Fitting a helical minibinder to the acetyltransferase YpeA

How does a small helical protein hold a surface that is partly greasy and partly polar? The site on bacterial YpeA mixes valine, proline and tryptophan with charged side chains and exposed backbone. A binder must cover the nonpolar parts while giving any polar group it buries a partner in place of water. All structures and binding outcomes here are computed, and none is measured.

The target sequence: MTTDFQPIQDDDVAQVVKLWHSCDLTRPWNPPGEDIAQLRAHPTAEILVARNANACVASVAVGYDGHRGWAYYVATDPAFRNRGLGRAAMRAAEGWLTVRGVAKIQLMVRESNAAVIGFYGGLGYKDSGVRVLQKWLSPERARLCAEGTNGH

The starting binder, 86 residues long: DLAAIQRLATIFFLALKELYRMASATGDPELSREGQRAYNRFYSDVIELFETLPGDLEALERAVEESFREFREERERLIAKIRRKR

The predicted pose of the binder on its target:
């Protein structure tokens, strides 16, 4: 039921940042406040949030780049594990794309994260067999990334 | 057909997002909340229509068109408020 996930509101932002932090989804080179603002402003992107009472317990950022759908920031509150929130988040993202006629949704998972790979496999997601390659176009963000990964 | 309905829904969601952005740009907290409520309401309405009427494309099309018409009325009211704040 996608009605449990709704677009993020101003009052949710602080809780979503906390949720992402608790799921280890925040990084200095991707400040979450800036990412939230950019996603909310983008015409074909959205952050969908599920609440339990007044707390944000799950999120997914979904977008369409003119070709494929993408999901990012898939987060579930660790205190609410095993309640189907991850499945519900992906169903909401898929619905967001389906009503727009988007044929495929994609996401990225680190190879080392077998549990998360298994989770998406149970939802019907398949390995696409491609490598994702990246290059920083912002020297400032590249520097922040290098500092954050130095292990010091 | 379904593709035509999906194109209509795409136009609808773009207009919803535009209205939200305009309301937020005013810097007025109450206007921003009104924009968010309208956005969330109509988003939820359209998602629910696609969930409940997928096998009846004629009914789905009429319902999405009706929801879009309701949105245009709400948009006119909110746009008027936004312009007074600018």
């Amino acid at each position: 039921m996608t009605t449990d996930f709704q677009p993020i509101q101003d009052d949710d932002v602080a809780q979503v940042v906390k949720l992402w932090h608790s799921c280890d989804l925040t990084r200095p080179w991707n400040p979450p406040g800036e990412d939230i603002a950019q996603l909310r402003a983008h015409p074909t992107a959205e952050i969908l949030v599920a609440r339990n009472a007044n707390a944000c317990v799950a999120s997914v950022a979904v977008g369409y780049d003119g070709h494929r759908g993408w999901a990012y920031y898939v987060a579930t509150d660790p205190a609410f594990r095993n309640r189907g929130l991850g499945r519900a988040a992906m169903r909401a993202a898929e619905g967001w794309l389906t009503v727009r006629g988007v044929a495929k949704i994609q996401l990225m998972v680190r190879e080392s994260n077998a549990a998360v790979i298994g989770f998406y496999g149970g939802l019907g997601y398949k390995d696409s067999g491609v490598r994702v390659l990246q290059k920083w176009l912002s020297p400032e963000r590249a520097r922040l990334c290098a500092e954050g990964t130095n292990g010091h | 057909d379904l593709a035509a309905i999906q194109r209509l829904a795409t136009i609808f969601f773009l207009a919803l997002k535009e209205l939200y952005r305009m309301a937020s740009a005013t810097g007025d907290p109450e206007l921003s909340r009104e924009g968010q409520r309208a956005y969330n309401r109509f988003y939820s309405d359209v998602i629910e229509l696609f969930e409940t009427l997928p096998g009846d494309l004629e009914a789905l099309e009429r319902a999405v068109e009706e929801s879009f018409r309701e949105f245009r009325e709400e948009r006119e009211r909110l746009i008027a408020k936004i312009r007074r704040k600018r």

Each candidate carries one or more swaps and is compared with the working design, the best binder found up to that point.

Does E74A make a stronger binder, a weaker one, or no change? A stronger one, by prediction. Position 74, in the binder's third helix, has no steady target contact as either glutamate or alanine. Elsewhere, binder Tyr39 gains a hydrogen bond to target Arg100, and binder Tyr43 and Val46 settle against target Gln6 and Val99, while binder Gln36 stops resting on target Asp10. Any effect is presumably indirect, and the contacts do not show how it arises. E74A enters the working design.

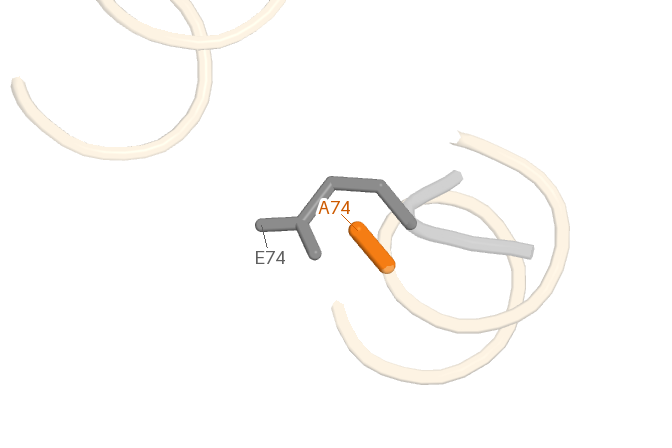
E74A, with no target residue near enough to draw; close-ups show the old side chain in gray, the new in orange and target residues in blue. Dashes in these pictures mark polar contacts in a single prediction; the text follows the consensus of the predictions, so the two can differ.

Is predicted binding worse or better with R21N? Neither; it is about the same. In the first helix, asparagine does what arginine did, lying against target Ala41 and hydrogen bonding to its backbone. That job apparently needs no positive charge. The working design keeps Arg21 for now.

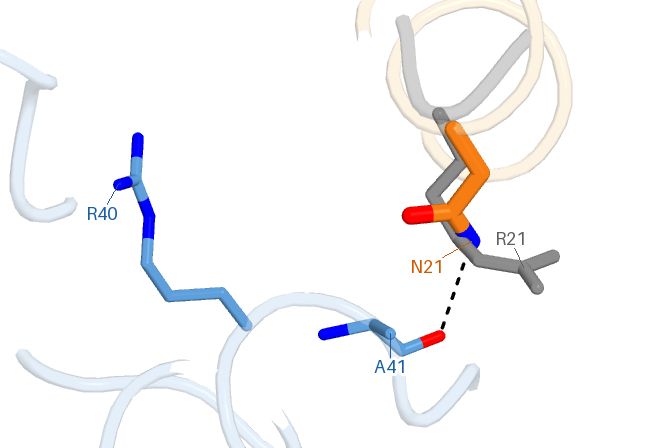
R21N beside target Arg40 and Ala41.

Should I expect Q36N to leave binding intact, or change it? Expect a large change for the worse. Binder Gln36, in the second helix, lies against target Gln9 and hydrogen bonds to target Asp10, backbone included. With asparagine, the binder cannot be placed reliably. The amide is the same but sits one carbon closer to the helix, so reach may matter here. Gln36 stays.

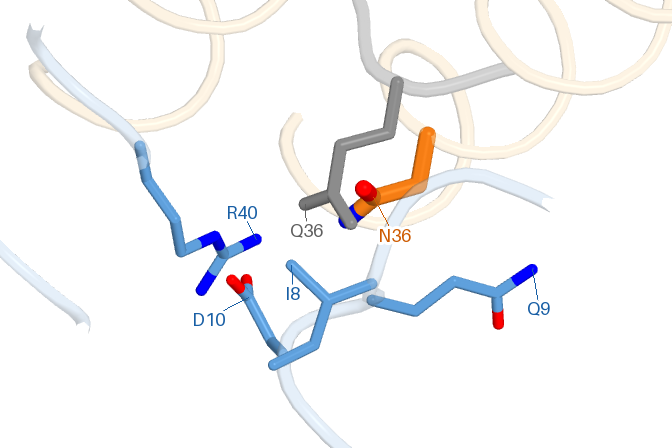
Q36N with target Ile8, Gln9, Asp10 and Arg40.

Is binding preserved in the L14Q+Y20A+R21N candidate? Preserved and improved, in the prediction. All three sit in the first helix. Leu14 rested on target Pro43, whereas glutamine only brushes Pro43 and Thr44. Alanine gives up Tyr20's faint contact with target Arg40, and Asn21 hydrogen bonds to the backbone of Arg40 in place of Ala41. Binder Lys17 gains a bond to the backbone of target Leu39 but loses touch with Pro43, and binder Tyr39 loses its bond to target Arg100. Smaller side chains may let the helix seat differently, but no single swap can take the credit. All three are carried forward.

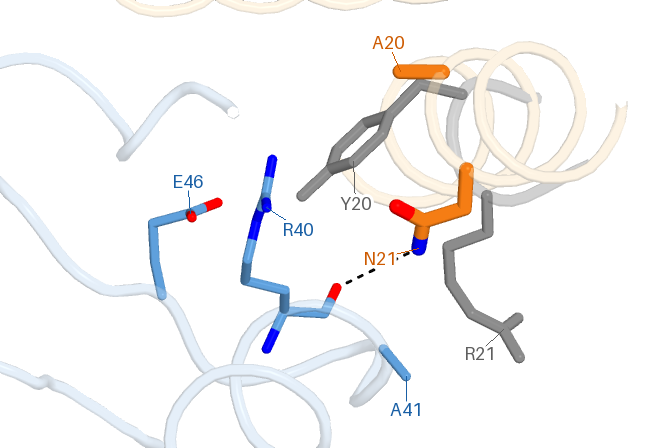
R21N and Y20A near target Arg40, Ala41 and Glu46.

Does K17V+Q36N+Y39L give better affinity than the working design has? No, predicted affinity is far poorer, and no dependable complex emerges. Binder Lys17 hydrogen bonds to the backbone of target Leu39, Arg40, His42 and Ala45 and forms a salt bridge with Glu46. Binder Tyr39 lies against target Pro7 and hydrogen bonds to that same Glu46. Valine and leucine can make none of these polar links. Since Q36N is damaging alone, their share of the loss is unknown. The candidate is dropped.

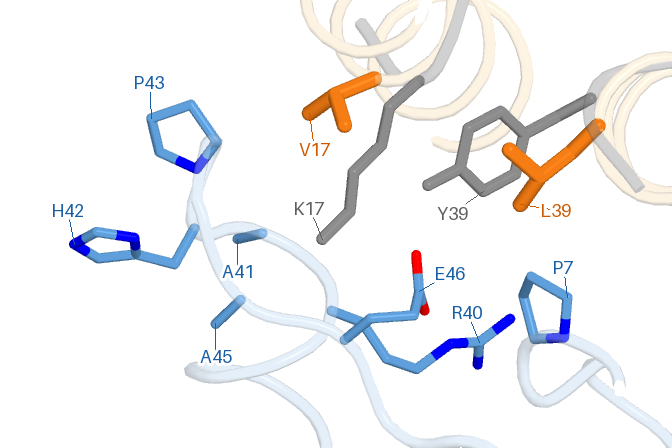
K17V and Y39L laid onto the earlier design's pose, with target Pro7, Arg40, Pro43, Glu46 and neighbors.

Where does I47N fall: stronger, weaker or unchanged? Weaker, as modelled. Ile47, in the binder's second helix, presses against target Val99, while asparagine only grazes Val99 and Gly95. A polar amide is probably a poor replacement for hydrocarbon beside a valine. Ile47 stays.

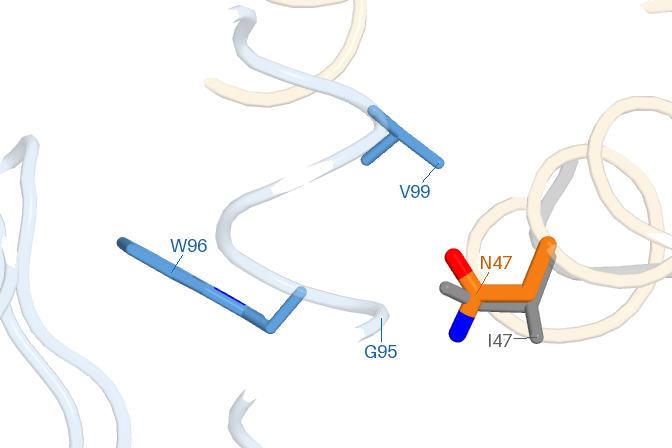
I47N facing target Gly95, Trp96 and Val99.

Is computed binding worse or better with S44Y? Worse. Ser44, in the second helix, hydrogen bonds to target Gln6. Tyrosine also bonds to it and lays its ring alongside, but binder Asn40 loses its bond to the backbone of target Pro7. The bulky ring may nudge the helix away from that strand of loop. Ser44 is kept.

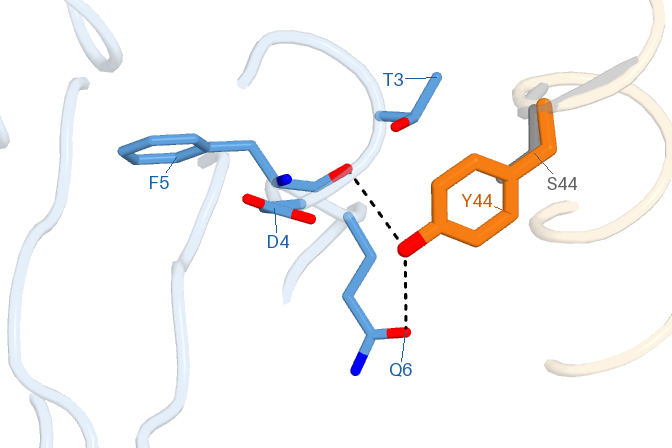
S44Y beside target Thr3, Asp4, Phe5 and Gln6.

Should I expect F13N to alter binding, or leave it intact? It is predicted to alter it greatly, for the worse. Phe13, in the first helix, covers target Val99 and Arg100. Asparagine offers only a hydrogen bond to Arg100, and although binder Thr10 now leans on that arginine, binder Ile47 loses its hold on Val99. The ring seems to support a nonpolar cluster that a hydrogen bond cannot replace. Phe13 stays.

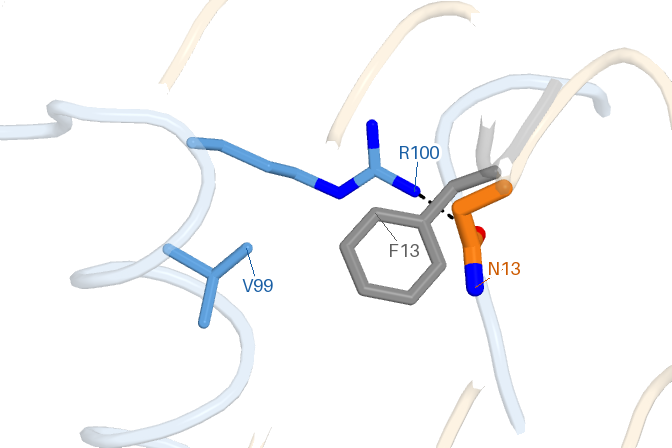
F13N with target Val99 and Arg100.

Is binding preserved in the I47V candidate? No, the prediction has it reduced. Valine is nonpolar but one methyl group shorter than isoleucine, and like asparagine it merely skims target Gly95 and Val99. Together the two swaps suggest that greasiness is not enough without the length to reach Val99. Ile47 is retained.

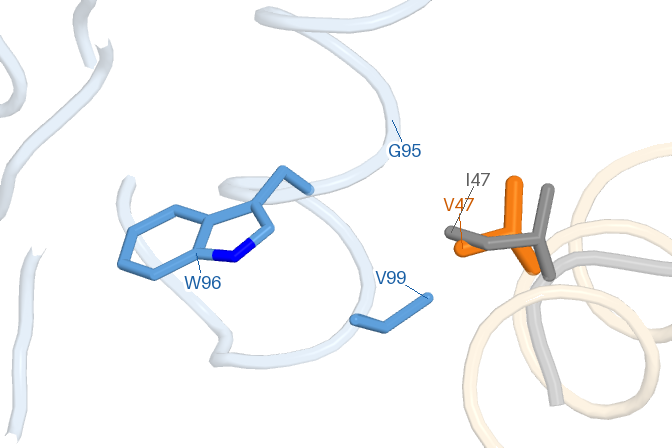
I47V facing target Gly95, Trp96 and Val99.

Does F50L give better affinity than the working design has? No, far poorer computed affinity. Leucine at this second-helix position still touches target Val99, as phenylalanine did, and binder Thr10 gains contact with target Arg100. The contacts do not explain so large a loss; perhaps the broader ring fills space that leucine leaves open. Phe50 stays.

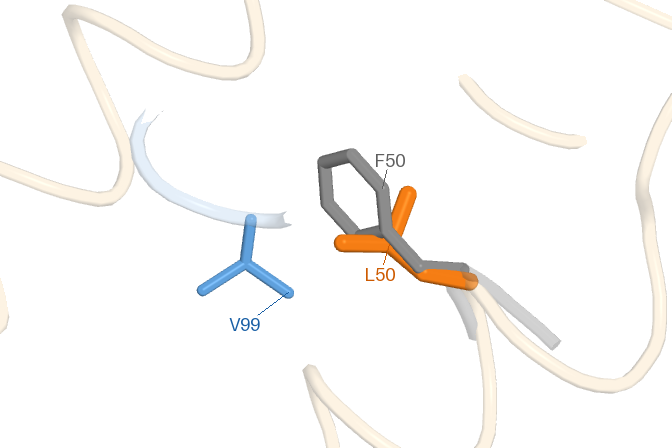
F50L next to target Val99.

Is F13D a stronger binder, a weaker one, or no different? Much weaker, by prediction, with no trustworthy placement on the target. Aspartate might in principle pair with target Arg100, but it removes the ring and brings a charge next to target Val99. As with asparagine, the lost nonpolar cover is the likely cause. The swap is discarded.

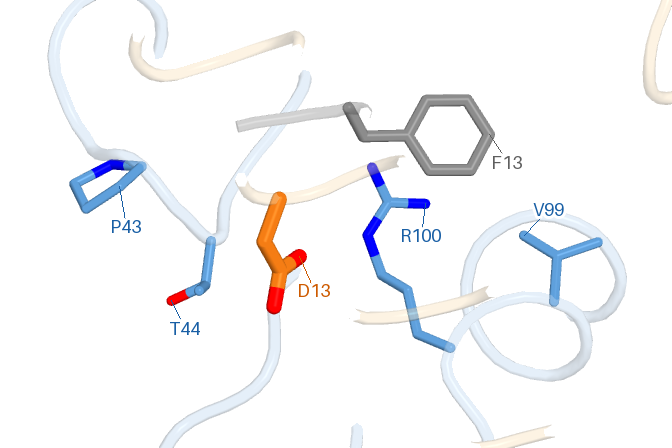
F13D laid onto the earlier design's pose, with target Pro43, Thr44, Val99 and Arg100.

Is modelled binding worse or better with K17Y? Far worse, and the binder's position becomes uncertain. Lysine's flexible chain delivers a small, positive hydrogen-bond donor to the target backbone between Leu39 and Ala45, and to Glu46. A rigid, neutral tyrosine is unlikely to satisfy those clustered oxygens and cannot form the salt bridge. Lys17 stays.

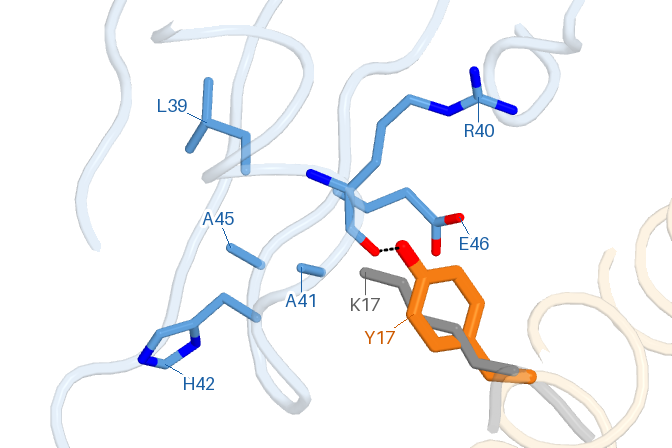
K17Y among target Leu39, Arg40, Ala41, His42, Ala45 and Glu46.

Should I expect S24R to leave binding as it is, or change it? Expect a change for the better. Ser24, in the first helix, hardly reaches target Asp10, whereas arginine lies against target Arg40 despite their like charges. Binder Asn21 adds a bond to the backbone of target Ala41, and binder Gln36 trades its bonds with Asp10 for bonds to target Arg40 and the Ile8 backbone. Arginines can stack, and the added contact and rearranged bonds may outweigh the repulsion. S24R joins the working design.

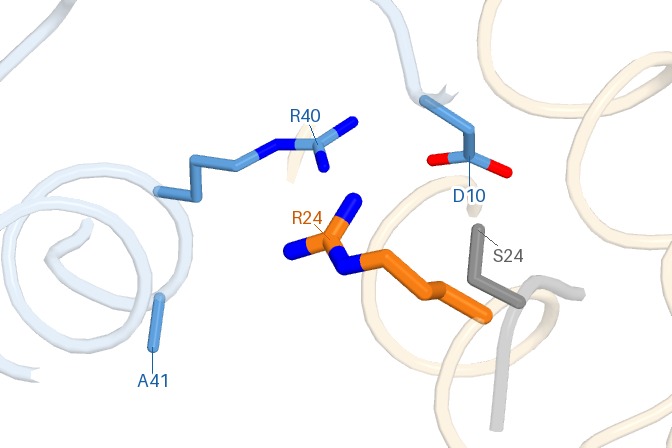
S24R with target Asp10, Arg40 and Ala41.

Is binding preserved in the T10V+Q36N+D56N candidate? No, it is predicted to fall sharply. Val10 rests on target Arg100, which threonine only brushed, and binder loop position 56 stays clear of the target either way. Asn36 keeps contact with target Gln9 and Arg40 but bonds to the backbone of Asp10 in place of Ile8. These shifts hardly account for the drop. Q36N is the main suspect, given its earlier result alone, though the others are not cleared. None is kept.

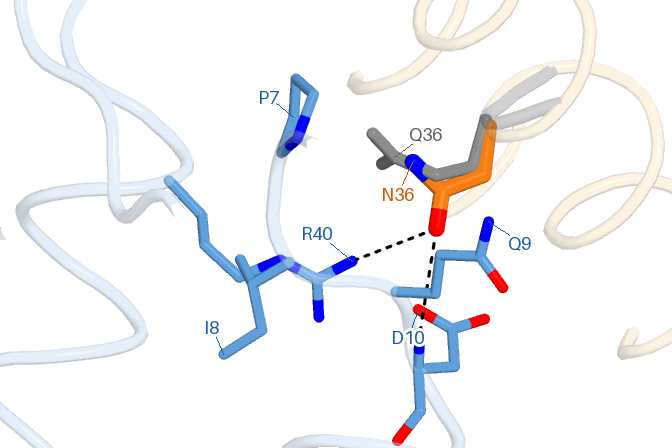
Q36N with target Pro7, Ile8, Gln9, Asp10 and Arg40.

Does Q6H+K17Y+F50M give better affinity than the working design has? No, expected affinity is far poorer, and no binding arrangement is credible. Binder Gln6, in the first helix, had bonded to the backbone of target Thr98 and lain along Val99, Arg100 and Gly101. The candidate also gives up the Lys17 network and the Phe50 ring. K17Y could explain the loss by itself, so little is learned about histidine or methionine. The working design is unchanged.

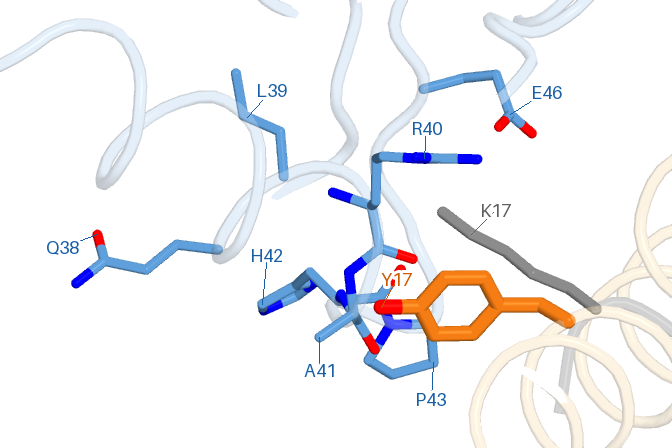
K17Y laid onto the earlier design's pose, with target Gln38 through Pro43 and Glu46.

Does F13R+K17Y+S32R count as stronger, weaker or unchanged? Much weaker in the prediction, again without a reliable complex. Besides losing Lys17, it replaces the Phe13 ring with a positive charge near target Arg100, and removes Ser32, which hydrogen bonds from the second helix to target Asp10. Positions 13 and 17 are each sensitive alone, so S32R cannot be judged. All three are dropped.

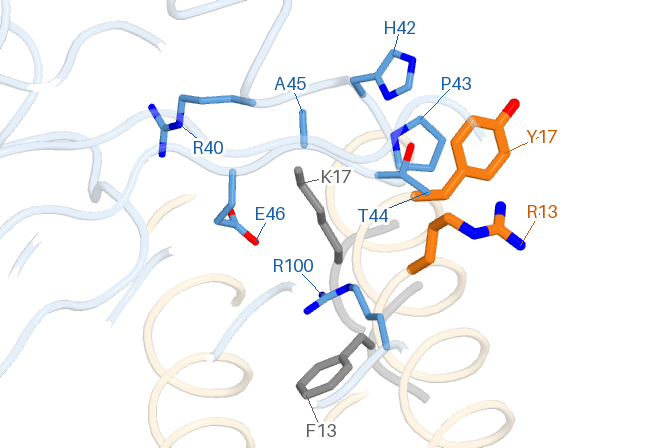
K17Y and F13R laid onto the earlier design's pose, with target Arg40, Pro43, Glu46, Arg100 and neighbors.

Is predicted binding worse or better with N21Q? Worse. Asn21 hydrogen bonds to the backbone of target Arg40 and Ala41, while glutamine simply rests on Ala41. The longer arginine also bonded to this backbone, so the trouble is probably where the donor lands, more than length as such. Asn21 stays.

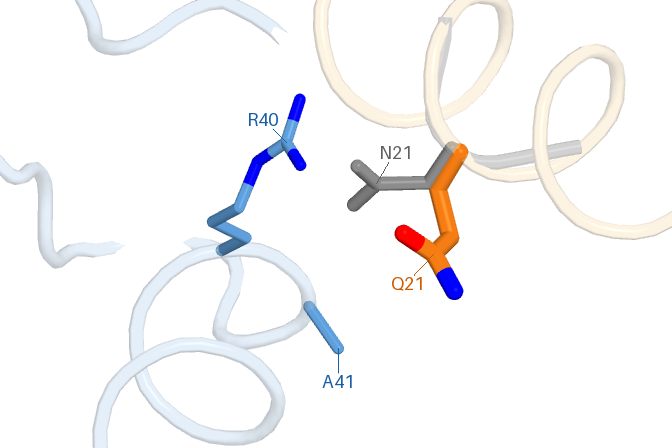
N21Q beside target Arg40 and Ala41.

Should I expect Q36R to leave binding intact, or shift it? Expect a large shift for the worse. Arginine keeps the contacts with target Ile8 and Gln9 and gains a salt bridge with target Glu46. However, a hydrogen bond to target Arg40 gives way to a close meeting of like charges, and binder Asn21 loses its bond to target Ala41. Such a pairing is tolerated at position 24, but here it may disrupt a closely fitted polar network. Gln36 is kept.

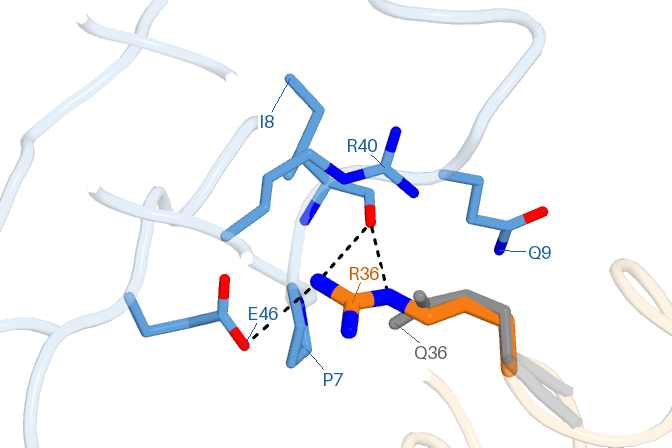
Q36R with target Pro7, Ile8, Gln9, Arg40 and Glu46.

Which design comes out best overall? The one carrying L14Q+Y20A+R21N+S24R+E74A. It is predicted to bind far better than the start, with a confidently modelled interface.

Its sequence: DLAAIQRLATIFFQALKELANMARATGDPELSREGQRAYNRFYSDVIELFETLPGDLEALERAVEESFREFREARERLIAKIRRKR

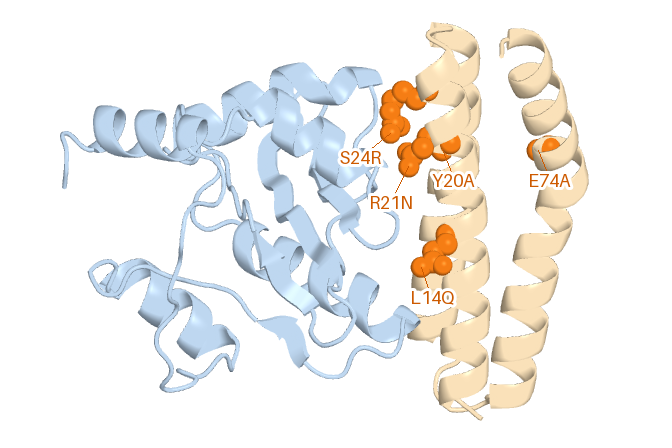
The whole final complex, with the target pale blue, the binder pale orange and side chains that differ from the start as orange spheres.

What does this target want from a binder? The predictions favor full nonpolar cover of target Val99, with aromatic rings at binder positions 13 and 50 and isoleucine at 47. On the polar side they favor Lys17 for the target's backbone oxygens and Glu46, Gln36 for the Ile8 backbone and Arg40, a well-placed donor such as Asn21, Arg24 lying against Arg40, and a small Ser44 beside target Gln6. Binder Gln6, Ser32, Tyr39, Asn40 and Tyr43 also line the interface, though none is tested alone.

The predictions argue against smaller or polar side chains around target Val99, tyrosine at binder position 17 or 44, glutamine at 21, and asparagine or arginine at 36. Even a swap that looks conservative or adds a salt bridge can lower predicted binding here.